# Mutating an antibody Fv against MJ1217

The site on MJ1217, a putative protein adenylyltransferase from *Methanocaldococcus jannaschii*, posed a mixed chemical problem. Its helices exposed aliphatic side chains beside charged residues and polar loops, so a binder had to cover nonpolar surface without leaving polar groups buried and unpaired.

Target sequence: MKTLSEIKEILRKHKKILKEKYKVKSIAIFGSYAREEQKETSDIDILIDYYEPISLLKLIELENYLSDLLGIKVDLITKNSIHNPYVKKSIEEDLIYI

Starting Fv: VH: QVQLVQSGAEVKKPGSSVKVSCKASGYTFTDADISWVRQAPGQGLEYLGIIDPKDGGTNYNEKFKGRVTITADKSTSTAYMELSSLRSEDTAVYYCARQPHYGSPDYYGENVWGQGTMVTVSS VL: DVVMTQSPLSLPVTLGQPASISCRSSQSRVSPKNYLNLYWFQQRPGQSPRRLIYEASIRDSGVPDRFSGSGSGTDFTLKISRVEAEDVGVYYCMQRVQAPLTFGQGTKLEIK

Predicted complex (target, then binder):
């Protein structure tokens, strides 16, 4: 199981591809991995922001790319799609930006 | 408003094809996906596929086994759904629906549907 | 494919009484993504579907406050606090966590 530090390093190394191919502006880890409470079966929760709006198809493609890169199932959430205040507060408590 | 206006009703014979148009207005066509959904009489909603008009990327429901083709014409702000090898069970109302891109200004307000196109397949 | 299972499929309700519709996702994992990508639609007789609720609990513009959505994990609920005659129709949950987009079977709400 990868540590938080290992995951951060992998993402940092690929930041250029994420920006150029997927138009990712910023990327953060939240949830159990950010709290270091993850189990071997845990998905990793990732929050992204974009330089431009992203289609559902592109988001799925990016999620698969990140899952393959990390070897962990990624649950990808977009910053601008969080309108539910209960969910927004929960996510914001744990953010670790790369 | 945002509007999706579909082509008119069609009566088709088994084995033929139908192509339904969906003209978008009131927003930038490449800022939202267009999904296609059908509803057989008295039945629920069934997803056919989706297109990102920006680059033409598509995803299809495998149940149609390559019978469905979805395209988009950016110059006319129009999406198309073509269903081939028609069967009587393809009789349905066909809807296009706008799926706003994540992070677009439209995401907060509207998941707009076209008025529907009745396609009747009969011998 | 993600299967969305609604219950009940038929819902006769007395005017002015509450109604509740459940929707369960076949996904095995709990994630904020499930909640954020769960929509409820209303289809009145003879009309196109209309989105009522997005992000599981947020009402669309113009939707009366008698409609509310809730849920956690893979289980979601649409509630109508006091059913009115205009609420007759079929209600669908939908997931957009992954393609293909999938709908529940629909719940037909009727005034008894």
């Amino acid at each position: 199981m990868k540590t938080l530090s290992e995951i951060k390093e992998i993402l940092r190394k690929h930041k250029k591809i994420l920006k150029e191919k997927y138009k990712v502006k910023s990327i953060a880890i939240f949830g159990s991995y950010a709290r270091e409470e993850q189990k071997e079966t845990s998905d990793i929760d990732i929050l992204i922001d974009y330089y431009e709006p992203i289609s559902l198809l592109k988001l799925i493609e990016l999620e698969n790319y990140l899952s393959d890169l990390l070897g962990i199932k990624v649950d990808l959430i977009t910053k601008n799609s969080i309108h539910n205040p209960y969910v927004k507060k929960s996510i914001e408590e744990d953010l670790i930006y790369i | 408003q945002v509007q999706l206006v579909q082509s008119g009703a069609e009566v088709k014979k088994p084995g033929s094809s139908v192509k339904v148009s969906c003209k978008a207005s009131g927003y930038t066509f490449t800022d939202a996906d267009i999904s296609w959904v059908r509803q057989a009489p008295g039945q629920g909603l069934e997803y056919l596929g989706i297109i990102d008009p920006k680059d033409g990327g598509t995803n299809y429901n495998e149940k149609f086994k390559g019978r469905v083709t979805i395209t988009a014409d950016k110059s006319t702000s129009t999406a198309y759904m073509e269903l081939s090898s028609l069967r009587s069970e393809d009789t349905a109302v066909y809807y296009c629906a706008r799926q706003p891109h994540y992070g677009s200004p439209d995401y907060y307000g509207e998941n707009v549907w076209g008025q529907g196109t009745m396609v009747t397949v009969s011998s | 494919d993600v299967v969305m299972t609604q219950s009940p499929l038929s819902l006769p309700v007395t005017l002015g009484q509450p109604a509740s519709i459940s929707c369960r996702s076949s996904q095995s994992r709990v994630s904020p993504k499930n909640y954020l990508n769960l929509y409820w639609f209303q289809q009145r007789p003879g009309q196109s579907p209309r989105r009522l609720i997005y992000e599981a609990s947020i009402r669309d513009s113009g939707v009366p406050d008698r409609f509310s959505g809730s849920g956690s994990g893979t289980d979601f609920t649409l509630k109508i606090s006091r059913v009115e005659a205009e609420d007759v129709g079929v209600y669908y949950c939908m997931q957009r966590v992954q393609a293909p987009l999938t709908f529940g079977q629909g719940t037909k709400l009727e005034i008894k």

All structures and binding outcomes described here were predicted by computer, and none was measured. Binder residues carry VH or VL, and unprefixed residues belong to the target. Numbering runs sequentially along each chain and follows no antibody scheme. Each mutant was made from, and compared with, the best design so far, called the incumbent.

## CDR-H1 and the target backbone

VH D33F replaced an aspartate that lay against S55 and hydrogen-bonded to the backbone of L56. In this mutant, interaction with the target was predicted to be strongly disfavoured, and the starting design was retained. The mutant could not be placed reliably, so its contacts remained unknown. A bulky ring unable to accept the backbone hydrogen bond was a plausible cause.

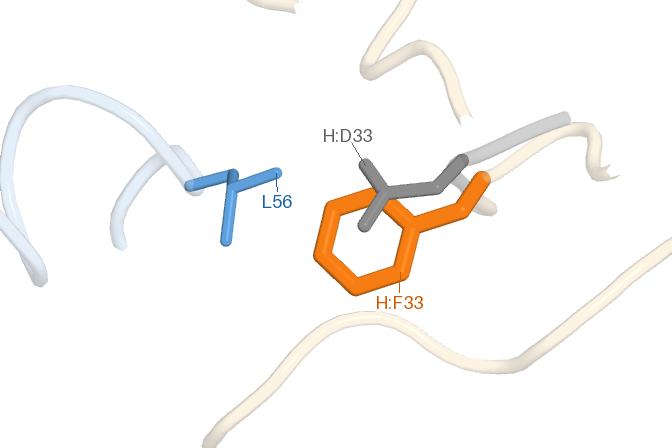
VH D33F near L56, with the old binder overlaid on the new pose, the old side chain gray, the new one orange and the target blue. These views use one predicted model apiece and draw its polar contacts as dashes; only those that persist from model to model count as bonds in the text.

## CDR-L1 and CDR-H3 at the helix ends

VL Y35I changed a CDR-L1 tyrosine that touched N84 and V87. Predicted binding went up, and the mutant became the incumbent. The isoleucine kept only the V87 contact, while VH N59 newly met L57. A compact aliphatic side chain probably suited the nonpolar helix surface at V87.

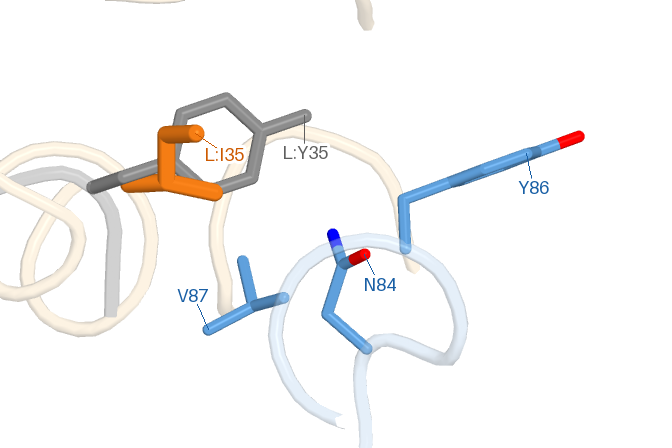
VL Y35I beside N84, Y86 and V87.

VH H101Y altered a CDR-H3 histidine lying along P53, I54 and S55. With this mutation, the binder was expected to grip the target about as well as before, and the incumbent stayed. Tyrosine covered the same residues amid small shifts elsewhere, suggesting that either ring could serve.

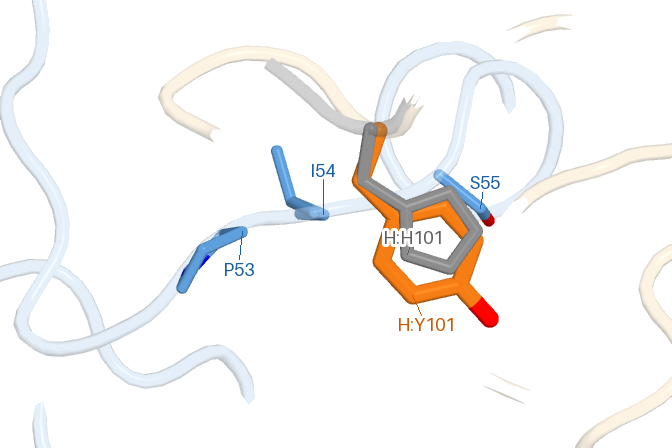
VH H101Y beside P53, I54 and S55.

## CDR-L3 and CDR-H2 around L56 and L57

VL I35Y/VL L101E changed the isoleucine on V87 and a leucine that grazed L56. After these mutations, the binder showed a slight loss in computed affinity, and neither was kept. The new side chains had the same neighbours, but the salt bridge from VH D55 to K58 disappeared. Reversing the earlier gain or placing a charge near nonpolar L56 could each have contributed.

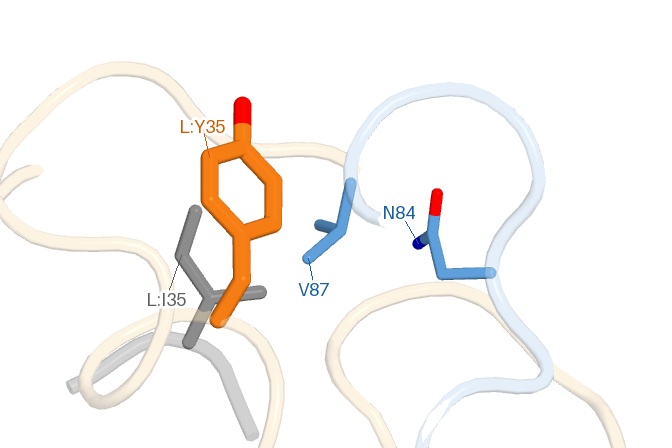
VL I35Y beside N84 and V87.

VH I51Q/VL R96Y replaced an isoleucine at the fringe of L57 and an arginine resting on L56. Modelled affinity turned out lower, and the pair was dropped. Both positions kept their neighbours. Elsewhere, VH K54 gained a salt bridge to E52, VL R29 lost one to D75, and contacts with L57 and S81 lapsed. These shifts did not single out either mutation.

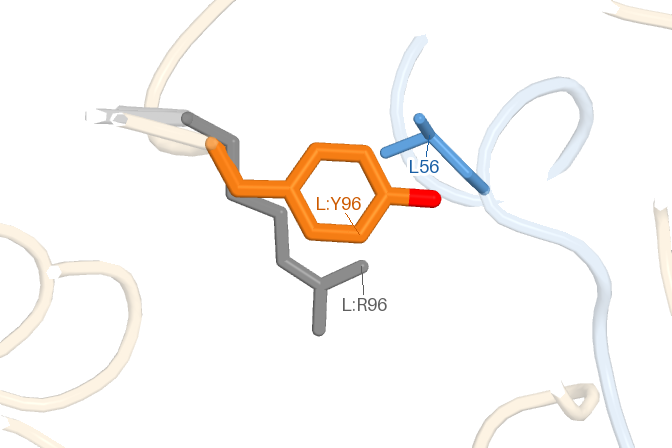
VL R96Y beside L56.

## The S81–N84 loop and the flanking helices

VH G57K/VH Y108K/VL I35Y changed a glycine near L57, a tyrosine that touched S81 and H83 and hydrogen-bonded to the S81 backbone, and the isoleucine on V87. Interaction was predicted to be essentially unaffected, so the incumbent remained. VH K57 formed a salt bridge with E61 but sat near the like charge of K58. VH K108 retained only H83, and VL Y35 still met V87. Gains and losses may have cancelled.

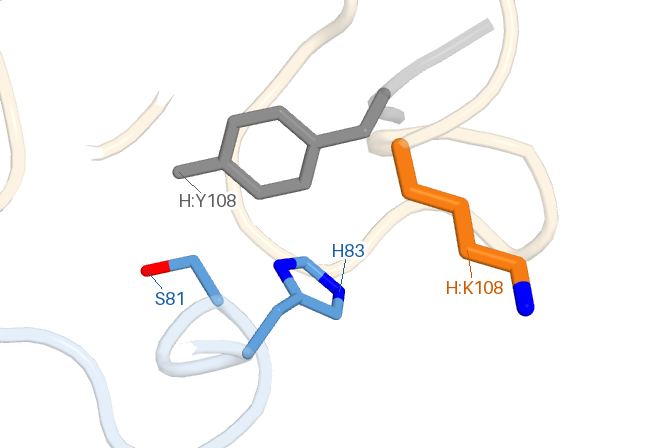
VH Y108K beside S81 and H83.

VH I50F/VH T58V/VL E55L altered an isoleucine on L57, a threonine that skimmed the same residue, and a glutamate hydrogen-bonded to H83 and to the backbone of H83 and N84. This binder was predicted to grip the target far worse and was discarded. VH F50 reached both L56 and L57, and VH V58 stayed peripheral. VL L55 touched S81 and H83 but made none of the glutamate's hydrogen bonds. Their loss was a likely cost, although the larger ring at VH 50 may also have fitted poorly.

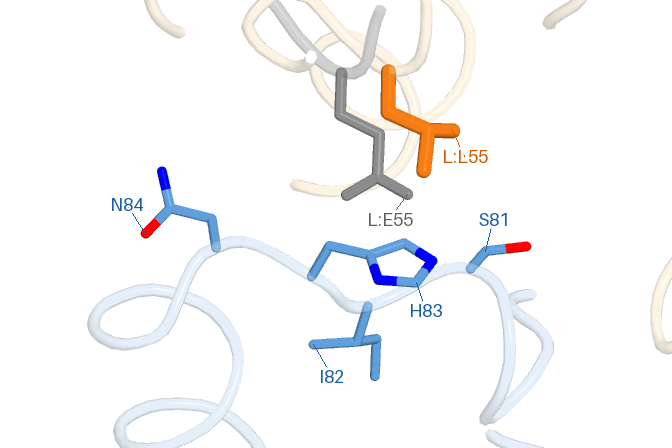
VL E55L beside S81, I82, H83 and N84.

VH G103Q/VL E55I/VL I58N replaced a glycine at the edge of P53 and N80, the same hydrogen-bonding glutamate, and an isoleucine against H83 and N84. The binder lost predicted affinity relative to the incumbent, which was retained. VH Q103 reached Y50, T78 and N80, but both new VL residues only brushed N84. The added surface apparently failed to compensate for releasing H83 and N84.

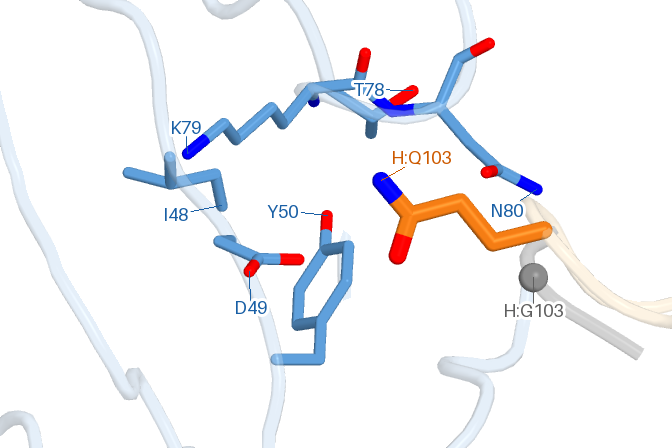
VH G103Q among target residues including Y50, T78 and N80.

VH G57E/VH Y108N/VL P32L changed the glycine near L57, the tyrosine on S81 and H83, and a proline against I77. Computed affinity turned out higher, and all three mutations were carried forward. VH E57 lay against L57 and paired with K58, despite the nearby negative charge of E61. VH N108 kept the H83 contact, VL L32 reached V87 and I91, and VL K33 gained a salt bridge to D75. Charge pairing and fuller nonpolar coverage were both plausible contributors, but no mutation was tested alone.

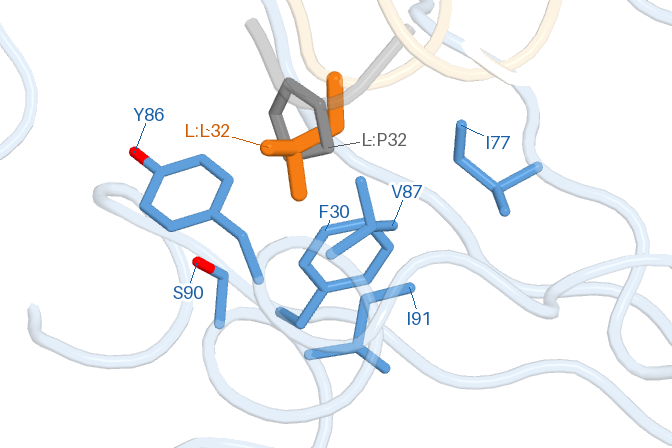
VL P32L beside F30, I77, Y86, V87, S90 and I91.

## The base of CDR-H3 and neighbouring loops

VH Q99E altered a glutamine with no persistent target contact. In this mutant, the modelled interaction was neither favoured nor disfavoured, and the mutation was not adopted. The glutamate also found no steady partner on the target, which probably explained why its charge mattered little.

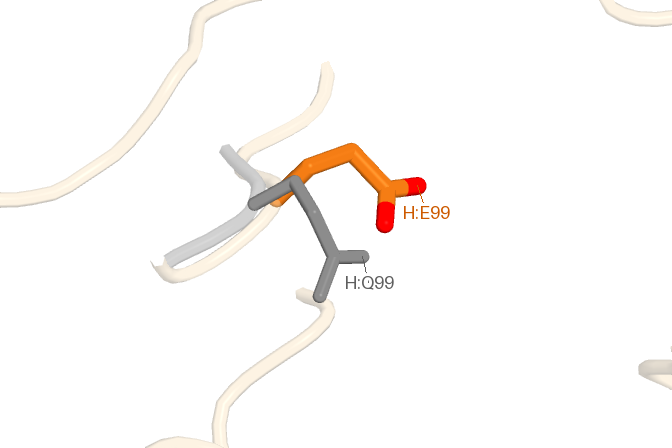
VH Q99E, with no target residue close enough to be drawn.

VH I50H replaced the isoleucine against L57. Predicted binding went down, leaving the incumbent in place. Histidine still touched L57, but losses elsewhere included the salt bridge from VL K33 to D75. Together with the earlier phenylalanine mutant, this suggested that an aliphatic side chain fitted here better than a ring.

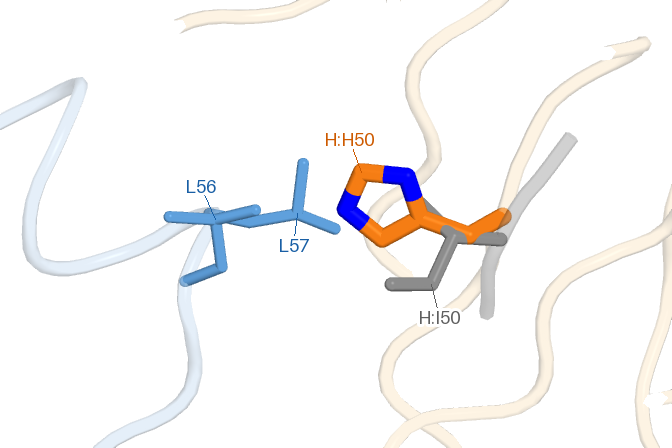
VH I50H beside L56 and L57.

VH E110R/VL P100N changed two residues that had no stable contact with the target. With this pair, the binder was expected to grip better, and it became the incumbent. Neither new residue engaged the target, so direct contacts did not explain the gain. VL K33 acquired a hydrogen bond to the L76 backbone and VL R96 settled against L56, possibly reflecting altered loop conformations.

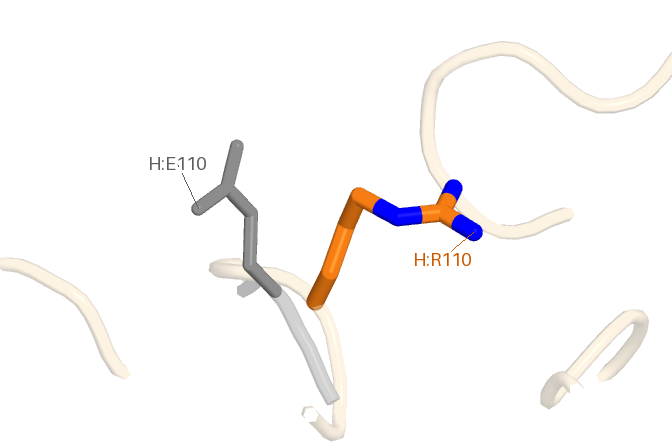
VH E110R, with no target residue near enough to be shown.

## The H83–V87 segment and its surroundings

VH N108P/VL S57Q replaced residues hydrogen-bonded to H83 and N84, respectively. The mutant showed predicted parity with the incumbent and was set aside. Proline scarcely reached H83, and glutamine touched N84 without a hydrogen bond. A new bond from the VH Y107 backbone to H83 may have offset these losses.

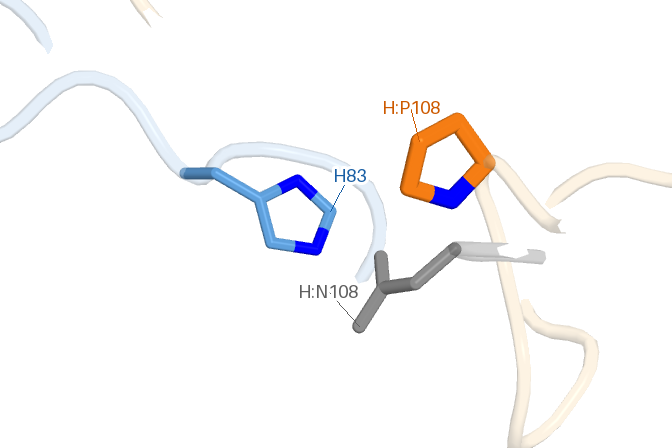
VH N108P beside H83.

VH A32S/VL I35Y/VL Q98G changed an alanine without steady target contact, the isoleucine now against Y86 and V87, and a glutamine that touched I60 and hydrogen-bonded to E63. Modelled affinity turned out about the same, and the incumbent stood. The serine remained unengaged and the glycine lost the E63 bond, while the tyrosine kept V87 and hydrogen-bonded to N84. One polar contact may have substituted for another.

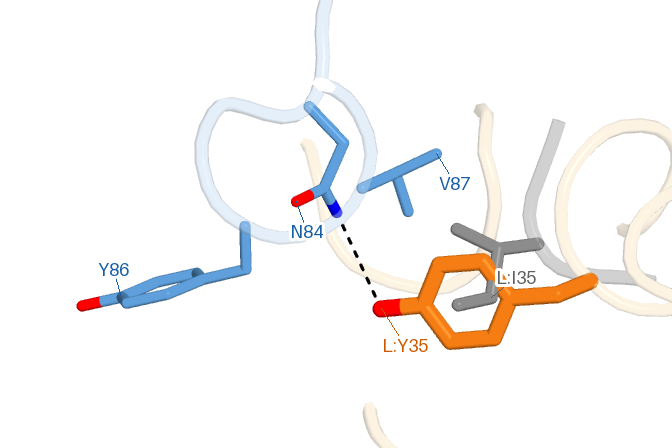
VL I35Y beside N84, Y86 and V87.

VH S104L/VL L36W replaced a serine on P53 and a leucine among I77, I82 and V87. Interaction was predicted to be slightly disfavoured, and the pair was not kept. VH L104 still met P53. VL W36 retained I77, exchanged I82 and V87 for L59 and T78, and hydrogen-bonded to the S81 backbone. VH D106 also took over from VH N108 at H83. The larger side chains seemed to rearrange the interface without improving its fit.

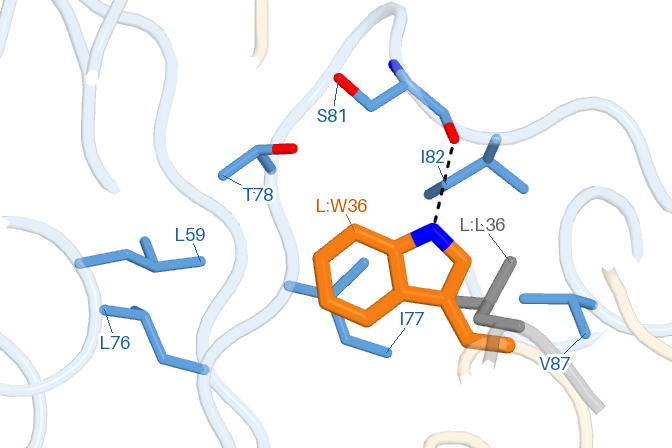
VL L36W among target residues including L59, I77, T78, S81, I82 and V87.

## The whole interface

The best design carried VH G57E/VH Y108N/VH E110R and VL P32L/VL Y35I/VL P100N, and was predicted to bind far better than the starting Fv, with a confidently modelled interface.

Final Fv: VH: QVQLVQSGAEVKKPGSSVKVSCKASGYTFTDADISWVRQAPGQGLEYLGIIDPKDGETNYNEKFKGRVTITADKSTSTAYMELSSLRSEDTAVYYCARQPHYGSPDYNGRNVWGQGTMVTVSS VL: DVVMTQSPLSLPVTLGQPASISCRSSQSRVSLKNILNLYWFQQRPGQSPRRLIYEASIRDSGVPDRFSGSGSGTDFTLKISRVEAEDVGVYYCMQRVQANLTFGQGTKLEIK

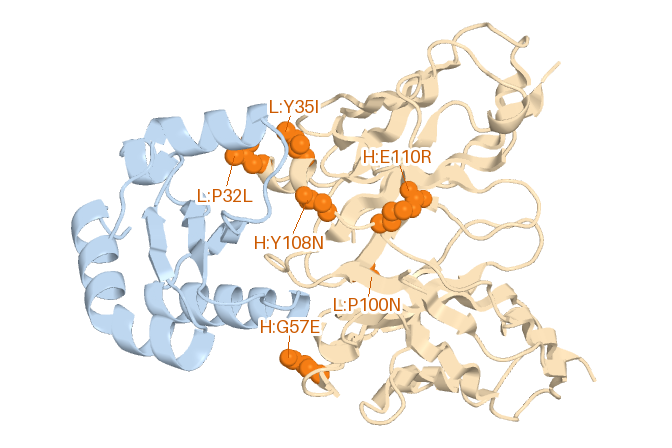
The final complex, with the target pale blue, the binder pale orange and side chains that differ from the start as orange spheres.

The predictions favoured aliphatic side chains over the target's nonpolar patches: VH I50 on L57, and VL L32, VL I35 and VL L36 around I77, V87 and I91. They also favoured designs with complementary charges nearby, with VH D55 and VH E57 at K58, and VL K33 between E63 and D75. VH Y102, which was never mutated, covered I54, L56 and L59 and paired its backbone with that of I54.

Either ring tried served at VH 101, and VH 108 appeared to tolerate varied side chains. By contrast, the predictions argued against rings at VH 50 and against nonpolar replacements for VH D33 or VL E55, although VL E55 was changed only alongside other residues. At those last two positions, they favoured keeping a carboxylate hydrogen-bonded to the target backbone.